Interviewer: The target is a GIY-YIG nuclease family protein from Bradyrhizobium barranii: MSADWSRRFLPPVREHRQLYVIQDPGSGFLKIGKAFDPEGRLSQFQTGTPHQLTIVHTHCCEDDAEAPALEPMVHRILAEHRVRGEWFNVTLDQAKAAIAQARAQLFR

The starting nanobody, numbered sequentially along its chain, is: QVQLVESGGGVVQAGGSLRLSCAASGSTFNIYAMAWYRQAPGNVRRLVAAISIVRGRINYEDSVRGRFTISRDNAENTVSLQMNSLKPEDTAIYYCNVEVEDDPLDRDYDSWGQGTQVTVSS

In silico complex, binder last:
Amino acid sequence: MSADWSRRFLPPVREHRQLYVIQDPGSGFLKIGKAFDPEGRLSQFQTGTPHQLTIVHTHCCEDDAEAPALEPMVHRILAEHRVRGEWFNVTLDQAKAAIAQARAQLFR
Amino acid sequence: QVQLVESGGGVVQAGGSLRLSCAASGSTFNIYAMAWYRQAPGNVRRLVAAISIVRGRINYEDSVRGRFTISRDNAENTVSLQMNSLKPEDTAIYYCNVEVEDDPLDRDYDSWGQGTQVTVSS
Repeated sequence: MSADWSRRFLPPVREHRQLYVIQDPGSGFLKIGKAFDPEGRLSQFQTGTPHQLTIVHTHCCEDDAEAPALEPMVHRILAEHRVRGEWFNVTLDQAKAAIAQARAQLFR
Repeated sequence: QVQLVESGGGVVQAGGSLRLSCAASGSTFNIYAMAWYRQAPGNVRRLVAAISIVRGRINYEDSVRGRFTISRDNAENTVSLQMNSLKPEDTAIYYCNVEVEDDPLDRDYDSWGQGTQVTVSS
């Protein structure tokens, strides 16, 4: 159930929350959050900016406890790069690395 | 801040039906997903059904698919769970959950109801 999975023309609401990474092309900052429906979440953000926001990554969580546990760990790992709220001045590779690190800690 | 009030729980015979309702009040335009969870004694709370507000997408736990229907009404402040063909294993406390977005200044959060008991007797 990786983010590479090719059912993307209209992704379903998952059985549980997924971790998402949204990019604001105006600033280049990444928002890292969780939602049942990341595409729906993006649509709500989109109304607040003329820049076309994009979901650049979705981490496919395996159960409903995973995203609520991972999100704060990822935020802590990236804390030195926090801009405001759930927005970080990091690259996508840095965000993915933080997710992988948090997941490794969660499942030790 | 969102406040949730659940109703519709009770005791019913196996094969029967119940309809749960959850009314949300407060800053309800900030809700972007609504869900029902349940917790049987000695078990963890588990997702039963979810609906996204913007896209209207729905998902169900496999054991309830075809028997339960999640919906929201035209006012969009109420989510319901129609539960048909109830079985003893559906006995649990059912909780309403909403995903509440904040703007980029604050984090998103969940809000939970107090729960409503559903008991299915054989």

Designer: Every structure and binding outcome here comes from computational prediction, not measurement.

Interviewer: In the binder's CDR1, Y32 rests against target R41 and Q44. Would Y32->D make binding worse or better?

Designer: Better, by prediction, so this variant becomes the reference. D32 hydrogen-bonds to the backbone of target F36 and D37 and touches A35, F36 and R41, while binder N30 and I31 reach target Q44. The smaller side chain probably lets the loop settle closer.

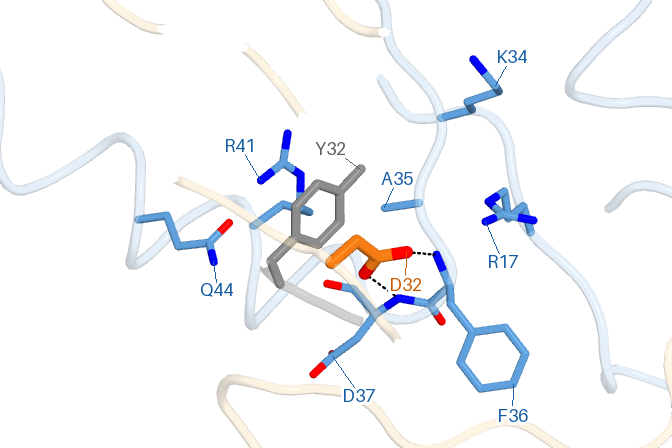
Y32->D near target F36, D37, R41 and Q44, with the old side chain gray, the new one orange and target residues blue. Only one of the repeated predictions is pictured each time, with dashes for its possible hydrogen bonds; the text goes by what most predictions agree on, which may be fewer bonds.

Interviewer: Binder R57 in CDR2 grazes target D37. In CDR3, E101 pairs with target K31 and R41 and touches F45, but lies near E86, while D108 is near E71 and E86. Would R57->K + E101->Y + D108->S outcompete the reference?

Designer: Plausibly yes, in the model, and all three mutations carry forward. K57 hydrogen-bonds to target F36's backbone, Y101 to K31 while lying against F45, and S108 to K34. Removing acids from beside target acids may relieve repulsion, though no single mutation can take the credit.

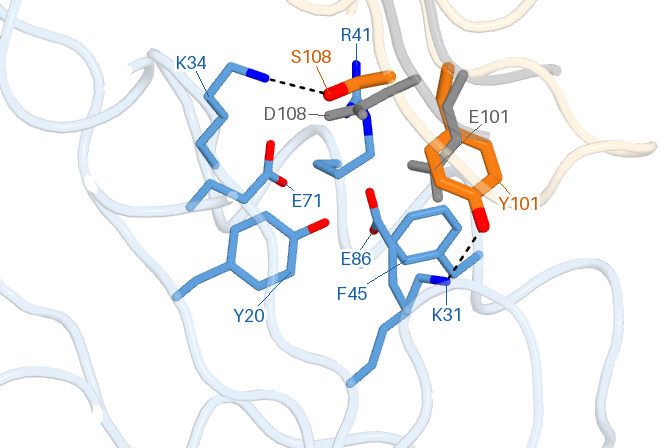
E101->Y and D108->S with target K31, K34, F45, E71 and E86.

Interviewer: Binder A33 touches target F36, and K57 contacts F36 and D37. Would A33->V + K57->N mature affinity?

Designer: No, predicted affinity erodes. V33 still meets target F36, but the pose shifts, N57 moves to target L10 and P11, and CDR1 loses backbone hydrogen bonds to R41 and Q44. Either mutation could be responsible.

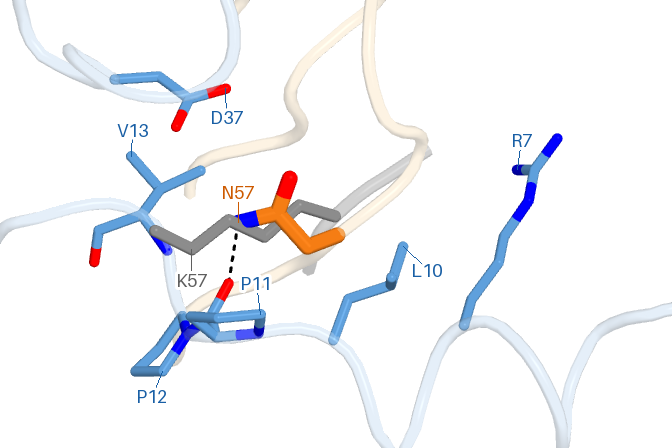
K57->N near target L10, P11 and D37, with the old binder overlaid on the new pose.

Interviewer: Binder S52 in CDR2 touches target F36 and hydrogen-bonds to D37, while D103 in CDR3 has no steady partner. How would you characterise S52->L + D103->F?

Designer: Improved binding is predicted, making this the new reference. L52 lies against target F36 and D37, and F103 against Q44 and F45. The pose shifts, trading some CDR1 backbone bonds for salt bridges from binder D32 to target R41 and binder R45 to target D64. Covering the target's aromatic rings with nonpolar side chains may explain the gain.

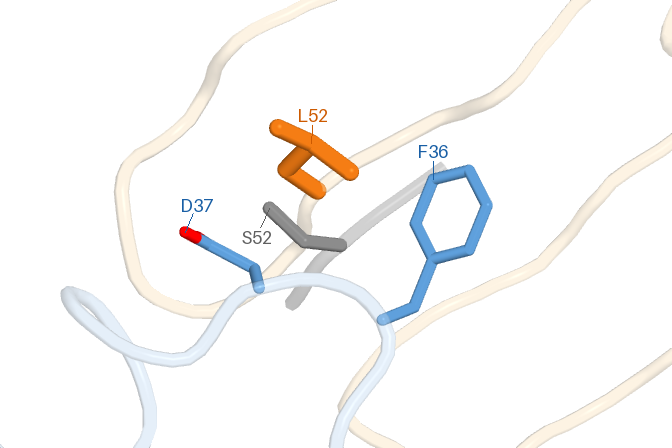
S52->L beside target F36 and D37.

Interviewer: Binder L52 covers target F36 and D37, while Y101 hydrogen-bonds to K31 and leans on R41 and F45. Is L52->G + Y101->E stronger, weaker or unchanged?

Designer: A weaker binder, as modelled. E101 forms a salt bridge with target K31 but brings negative charge back near E86, and G52 hardly reaches F36. The pose shifts, breaking the binder's D32 and R45 salt bridges. Both repulsion and lost packing may contribute.

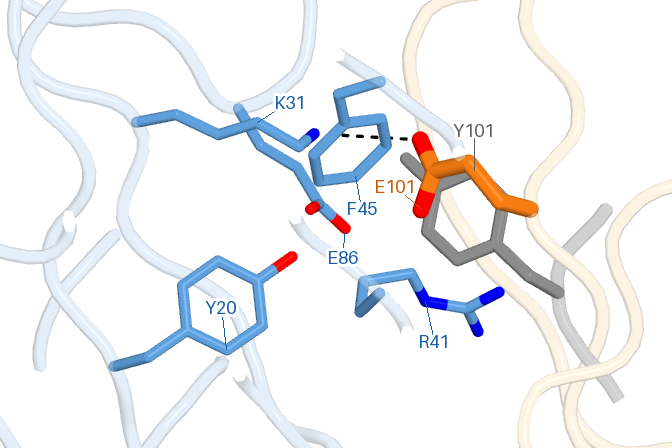
Y101->E among target K31, R41, F45 and E86.

Interviewer: Near binder L52, R55 forms a salt bridge with target D37 and lies along E39 and G40. What do you predict for target engagement with L52->V + R55->Y?

Designer: Probably much weaker engagement. V52 keeps target D37 but loses F36. Y55 touches G40 and hydrogen-bonds to S43, yet cannot supply the positive charge that seems to suit this acidic patch.

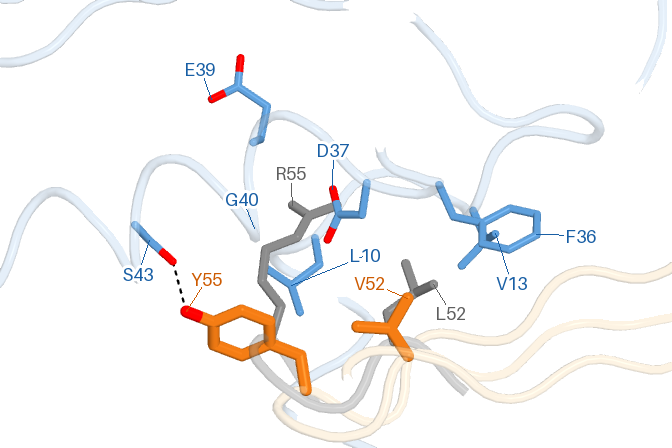
L52->V and R55->Y with target F36, D37, E39, G40 and S43.

Interviewer: Binder S108 hydrogen-bonds with target K34, including its backbone. Hypothetically, is S108->Y worse or better?

Designer: Far worse, by prediction. The model finds no reliable binding arrangement, so there are no new contacts to interpret. A ring may simply be too large where serine approaches the target's main chain.

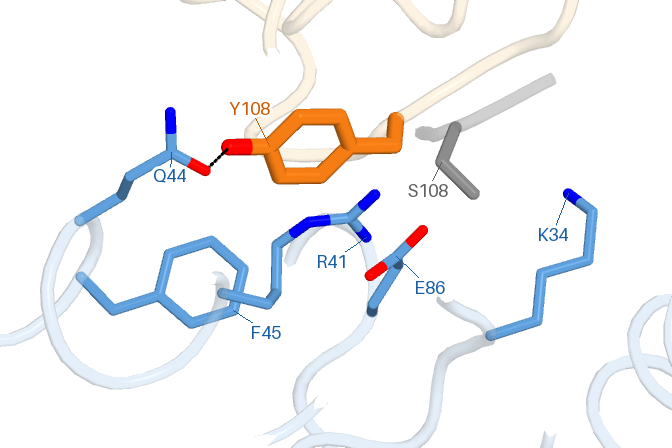
S108->Y near target K34, R41 and E86.

Interviewer: At that same contact with target K34, would S108->V outcompete the reference?

Designer: No, it is expected to lose. V108 rests against K34 without the hydrogen bonds, and binder W112 loses touch with target D64. This suggests that serine's hydroxyl matters as well as its size.

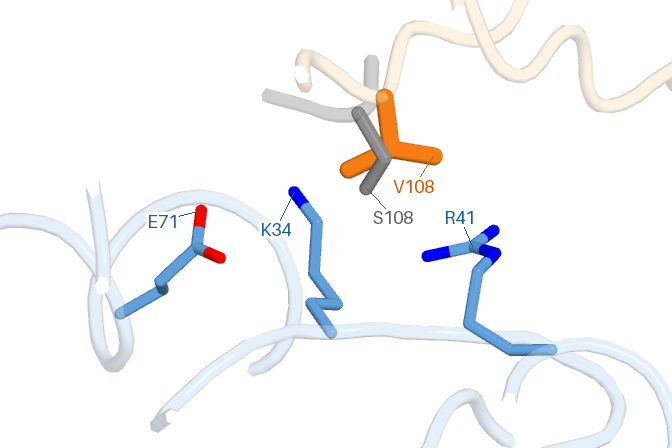
S108->V with target K34, R41 and E71.

Interviewer: Binder N59 in CDR2 touches target V13. Would N59->G count as affinity maturation?

Designer: No, predicted affinity stays about flat, and the reference keeps N59. Glycine scarcely reaches V13, so that contact seems to contribute little.

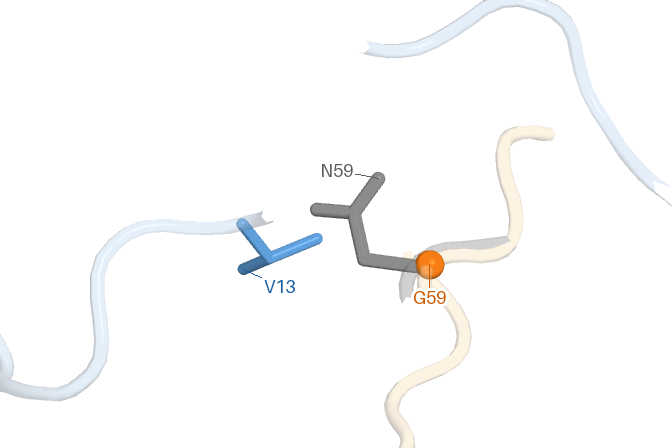
N59->G beside target V13, with the old binder overlaid on the new pose.

Interviewer: Binder D32 now makes a salt bridge with target R41. How does the reversion D32->Y fare?

Designer: Predicted binding is severely impaired. Y32 rests on target Q44 and the salt bridge is gone. Binder E99 also loses its pairing with target R17, and binder F103 comes off Q44. The ring probably disturbs its neighbours besides removing a useful charge.

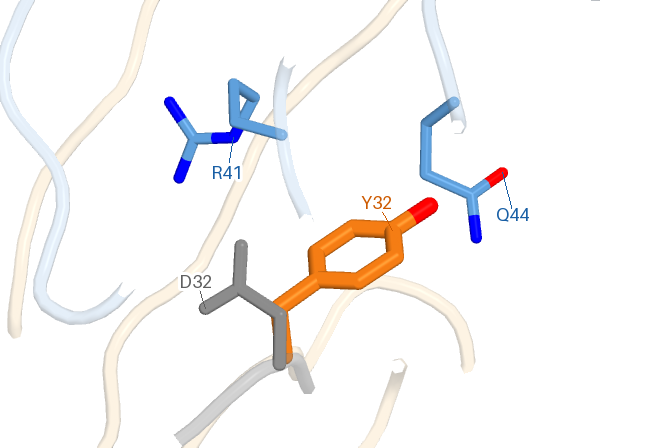
D32->Y beside target R41 and Q44.

Interviewer: Binder D106 in CDR3 pairs with target K31, touches G85 and hydrogen-bonds to E86's backbone, despite that residue's like charge. With D32 facing target R41, where would you sort D32->N + D106->E?

Designer: Among the predicted weaker binders. N32 keeps only a hydrogen bond to target R41, E106 pairs with R84 instead of K31, and binder F103 leaves target F45. Lost charge at 32 and extra length at 106 are both possible causes.

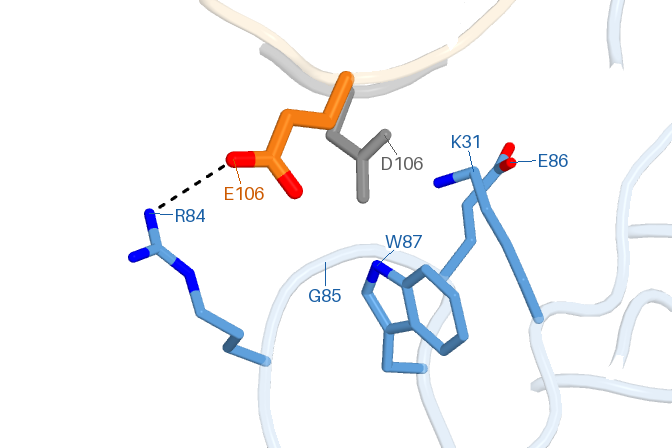
D106->E with target K31, R84, G85 and E86.

Interviewer: What would D106->N alone do to engagement, at that contact with target K31, G85 and E86?

Designer: Probably weaken it, according to the model. N106 hydrogen-bonds to K31, but the salt bridge and the hold on G85 and E86 disappear, and binder F103 again leaves target F45. Asparagine has nearly the same shape, so the charge appears to be worth keeping even near E86.

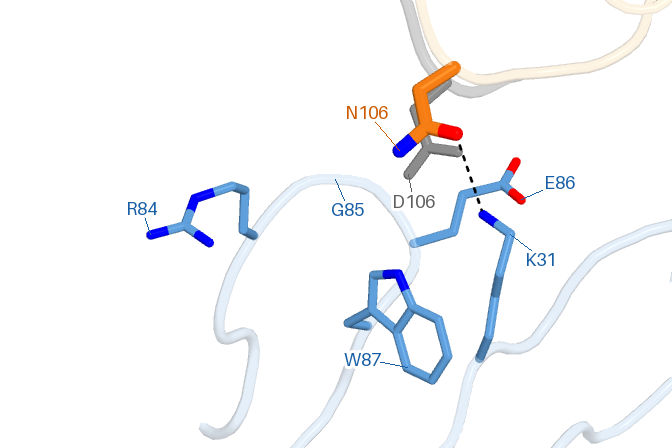
D106->N with target K31, G85 and E86.

Interviewer: Binder Y101 contacts target K31, R41 and F45, whereas R107 only brushes E86. Would Y101->N + R107->Q make binding worse or better?

Designer: Much worse, in the prediction, with no trustworthy pose. Losing the tyrosine ring is the likelier cause given its contacts, but the mutations are not separated.

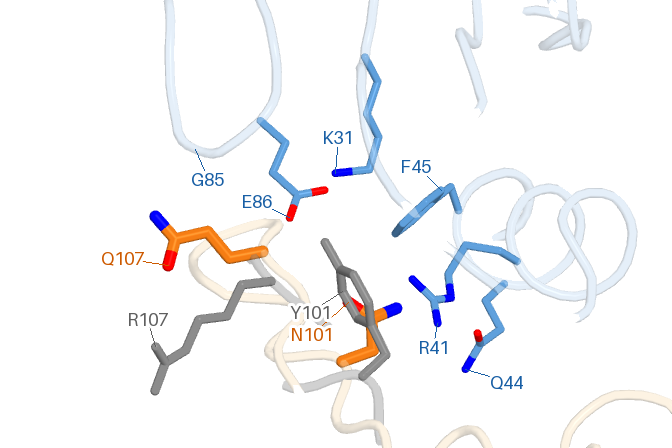
Y101->N and R107->Q near target K31, R41, F45 and E86.

Interviewer: Binder D32 pairs with target R41, L52 covers F36, and D106 pairs with K31. Could D32->E + L52->G + D106->Q beat the reference?

Designer: No, the model expects it to lose. E32 preserves its salt bridge, but G52 hardly meets target F36 and Q106 retains only G85. Binder K57 regains target F36 and D37, apparently too little to compensate.

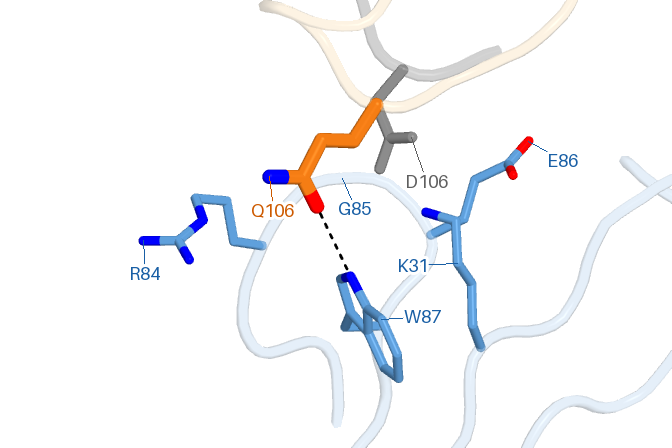
D106->Q with target K31, G85 and E86.

Interviewer: Binder L52 and R55 both contact target D37, and F103 lies on Q44 and F45. Is L52->D + R55->Y + F103->W an affinity-maturing change?

Designer: No, computed affinity falls sharply. W103 keeps the same partners, but D52 puts an acid beside target D37 just as Y55 removes the salt bridge to it. Replacing attraction with repulsion is a likely explanation.

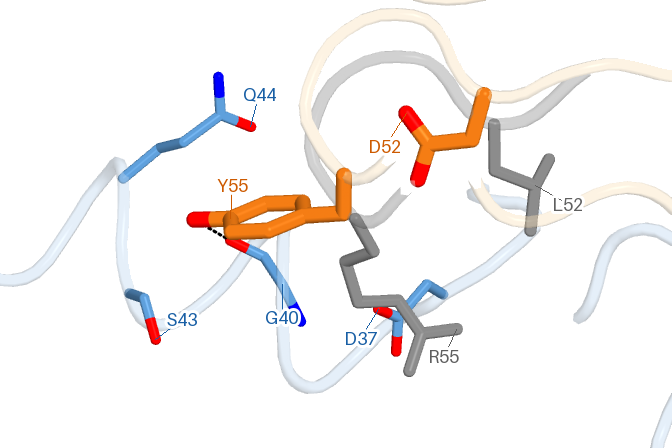
L52->D and R55->Y near target D37 and G40, with the old binder overlaid on the new pose.

Interviewer: Returning to binder D106 and its bonds to target K31 and E86, how would you characterise D106->S?

Designer: Impaired binding, as computed. S106 makes only glancing contact with either. Like asparagine, serine lacks the charge to pair with K31, which probably accounts for the loss.

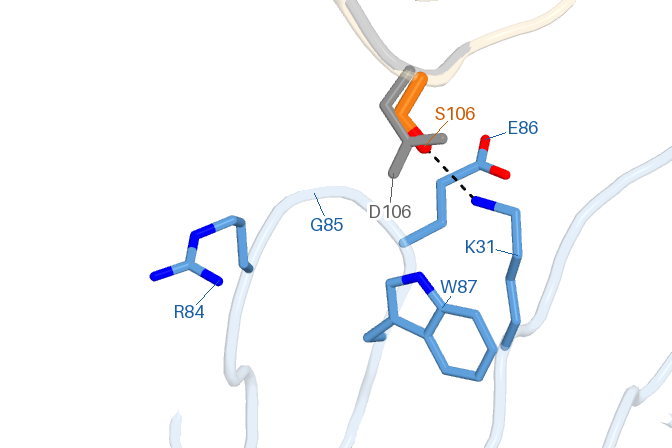
D106->S with target K31, G85 and E86.

Interviewer: Binder R55 pairs with target D37, D106 pairs with K31, and S108 bonds to K34. Which bin takes R55->S + D106->E + S108->R: stronger, weaker or unchanged?

Designer: Much weaker, by prediction, and no convincing complex emerges. Serine gives up a salt bridge, and arginine brings bulk and positive charge toward target K34, but their shares of the loss are unknown.

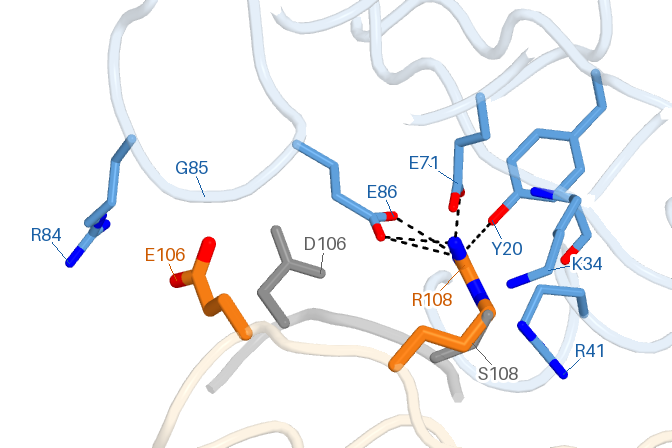
S108->R and D106->E near target K34, R84 and E86.

Interviewer: Binder N97, at the base of CDR3, hydrogen-bonds to target R17. With R55 and D106 paired as before, what follows from R55->K + N97->W + D106->Q?

Designer: Far weaker engagement is predicted, with the binder's placement uncertain. Lysine keeps the charge at 55, but tryptophan may crowd position 97 and glutamine removes the acid at 106, so this says little about lysine itself.

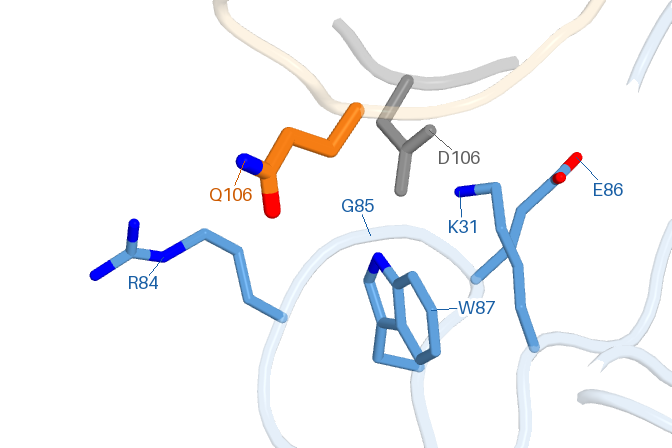
D106->Q near target K31, R84 and E86.

Interviewer: Binder D32, N97 and S108 bond to target R41, R17 and K34, respectively. Is D32->Y + N97->G + S108->K worse or better?

Designer: Far worse in the model, which settles on no dependable pose. D32->Y alone already carries a large predicted penalty, and lysine may be repelled by target K34. Glycine's effect cannot be separated out.

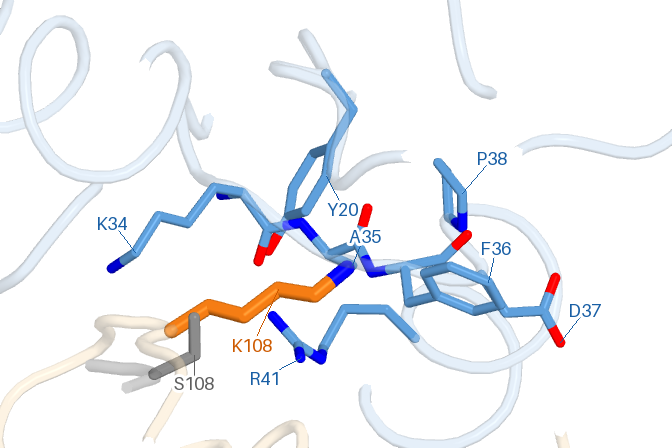
S108->K near target K34 and R41, with the variant overlaid on the earlier design's pose.

Interviewer: Which design comes out best overall?

Designer: The one carrying Y32->D + S52->L + R57->K + E101->Y + D103->F + D108->S. It has a confidently modelled interface and is predicted to bind far better than the start. Its sequence is: QVQLVESGGGVVQAGGSLRLSCAASGSTFNIDAMAWYRQAPGNVRRLVAAILIVRGKINYEDSVRGRFTISRDNAENTVSLQMNSLKPEDTAIYYCNVEVYDFPLDRSYDSWGQGTQVTVSS

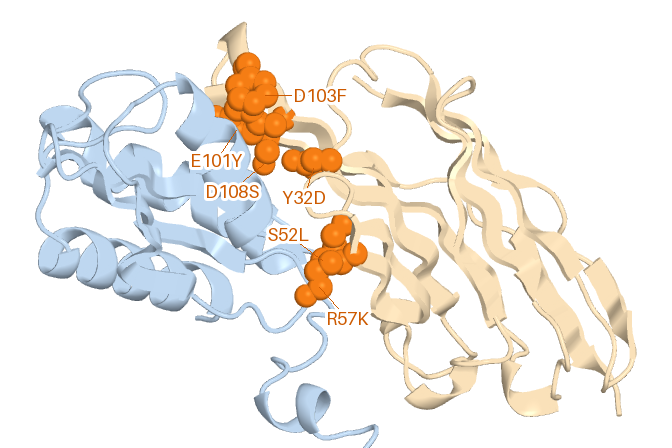
The whole final complex, with the target pale blue, the binder pale orange and side chains that differ from the start as orange spheres.

Interviewer: What does this target want from a binder?

Designer: The predictions favor acids placed against its basic residues: binder D32 at target R41 and binder D106 at target K31, alongside binder E99 and D110 at target R17. They also favor a small hydrogen-bonding serine at binder 108, against target K34.

The preferred design covers target F36 with binder L52, covers target F45 with binder Y101 and F103, and meets target D37 with binder R55. Those four choices are less certain individually, because they only ever change alongside other mutations. Binder 59 appears to matter little.

The predictions argue against tyrosine at binder 32, neutral replacements at 106, and bulky or nonpolar side chains at 108. More tentatively, they discourage losing the positive charge at 55, shrinking 52, or placing an acid at 52 or 101, where it faces target D37 or E86.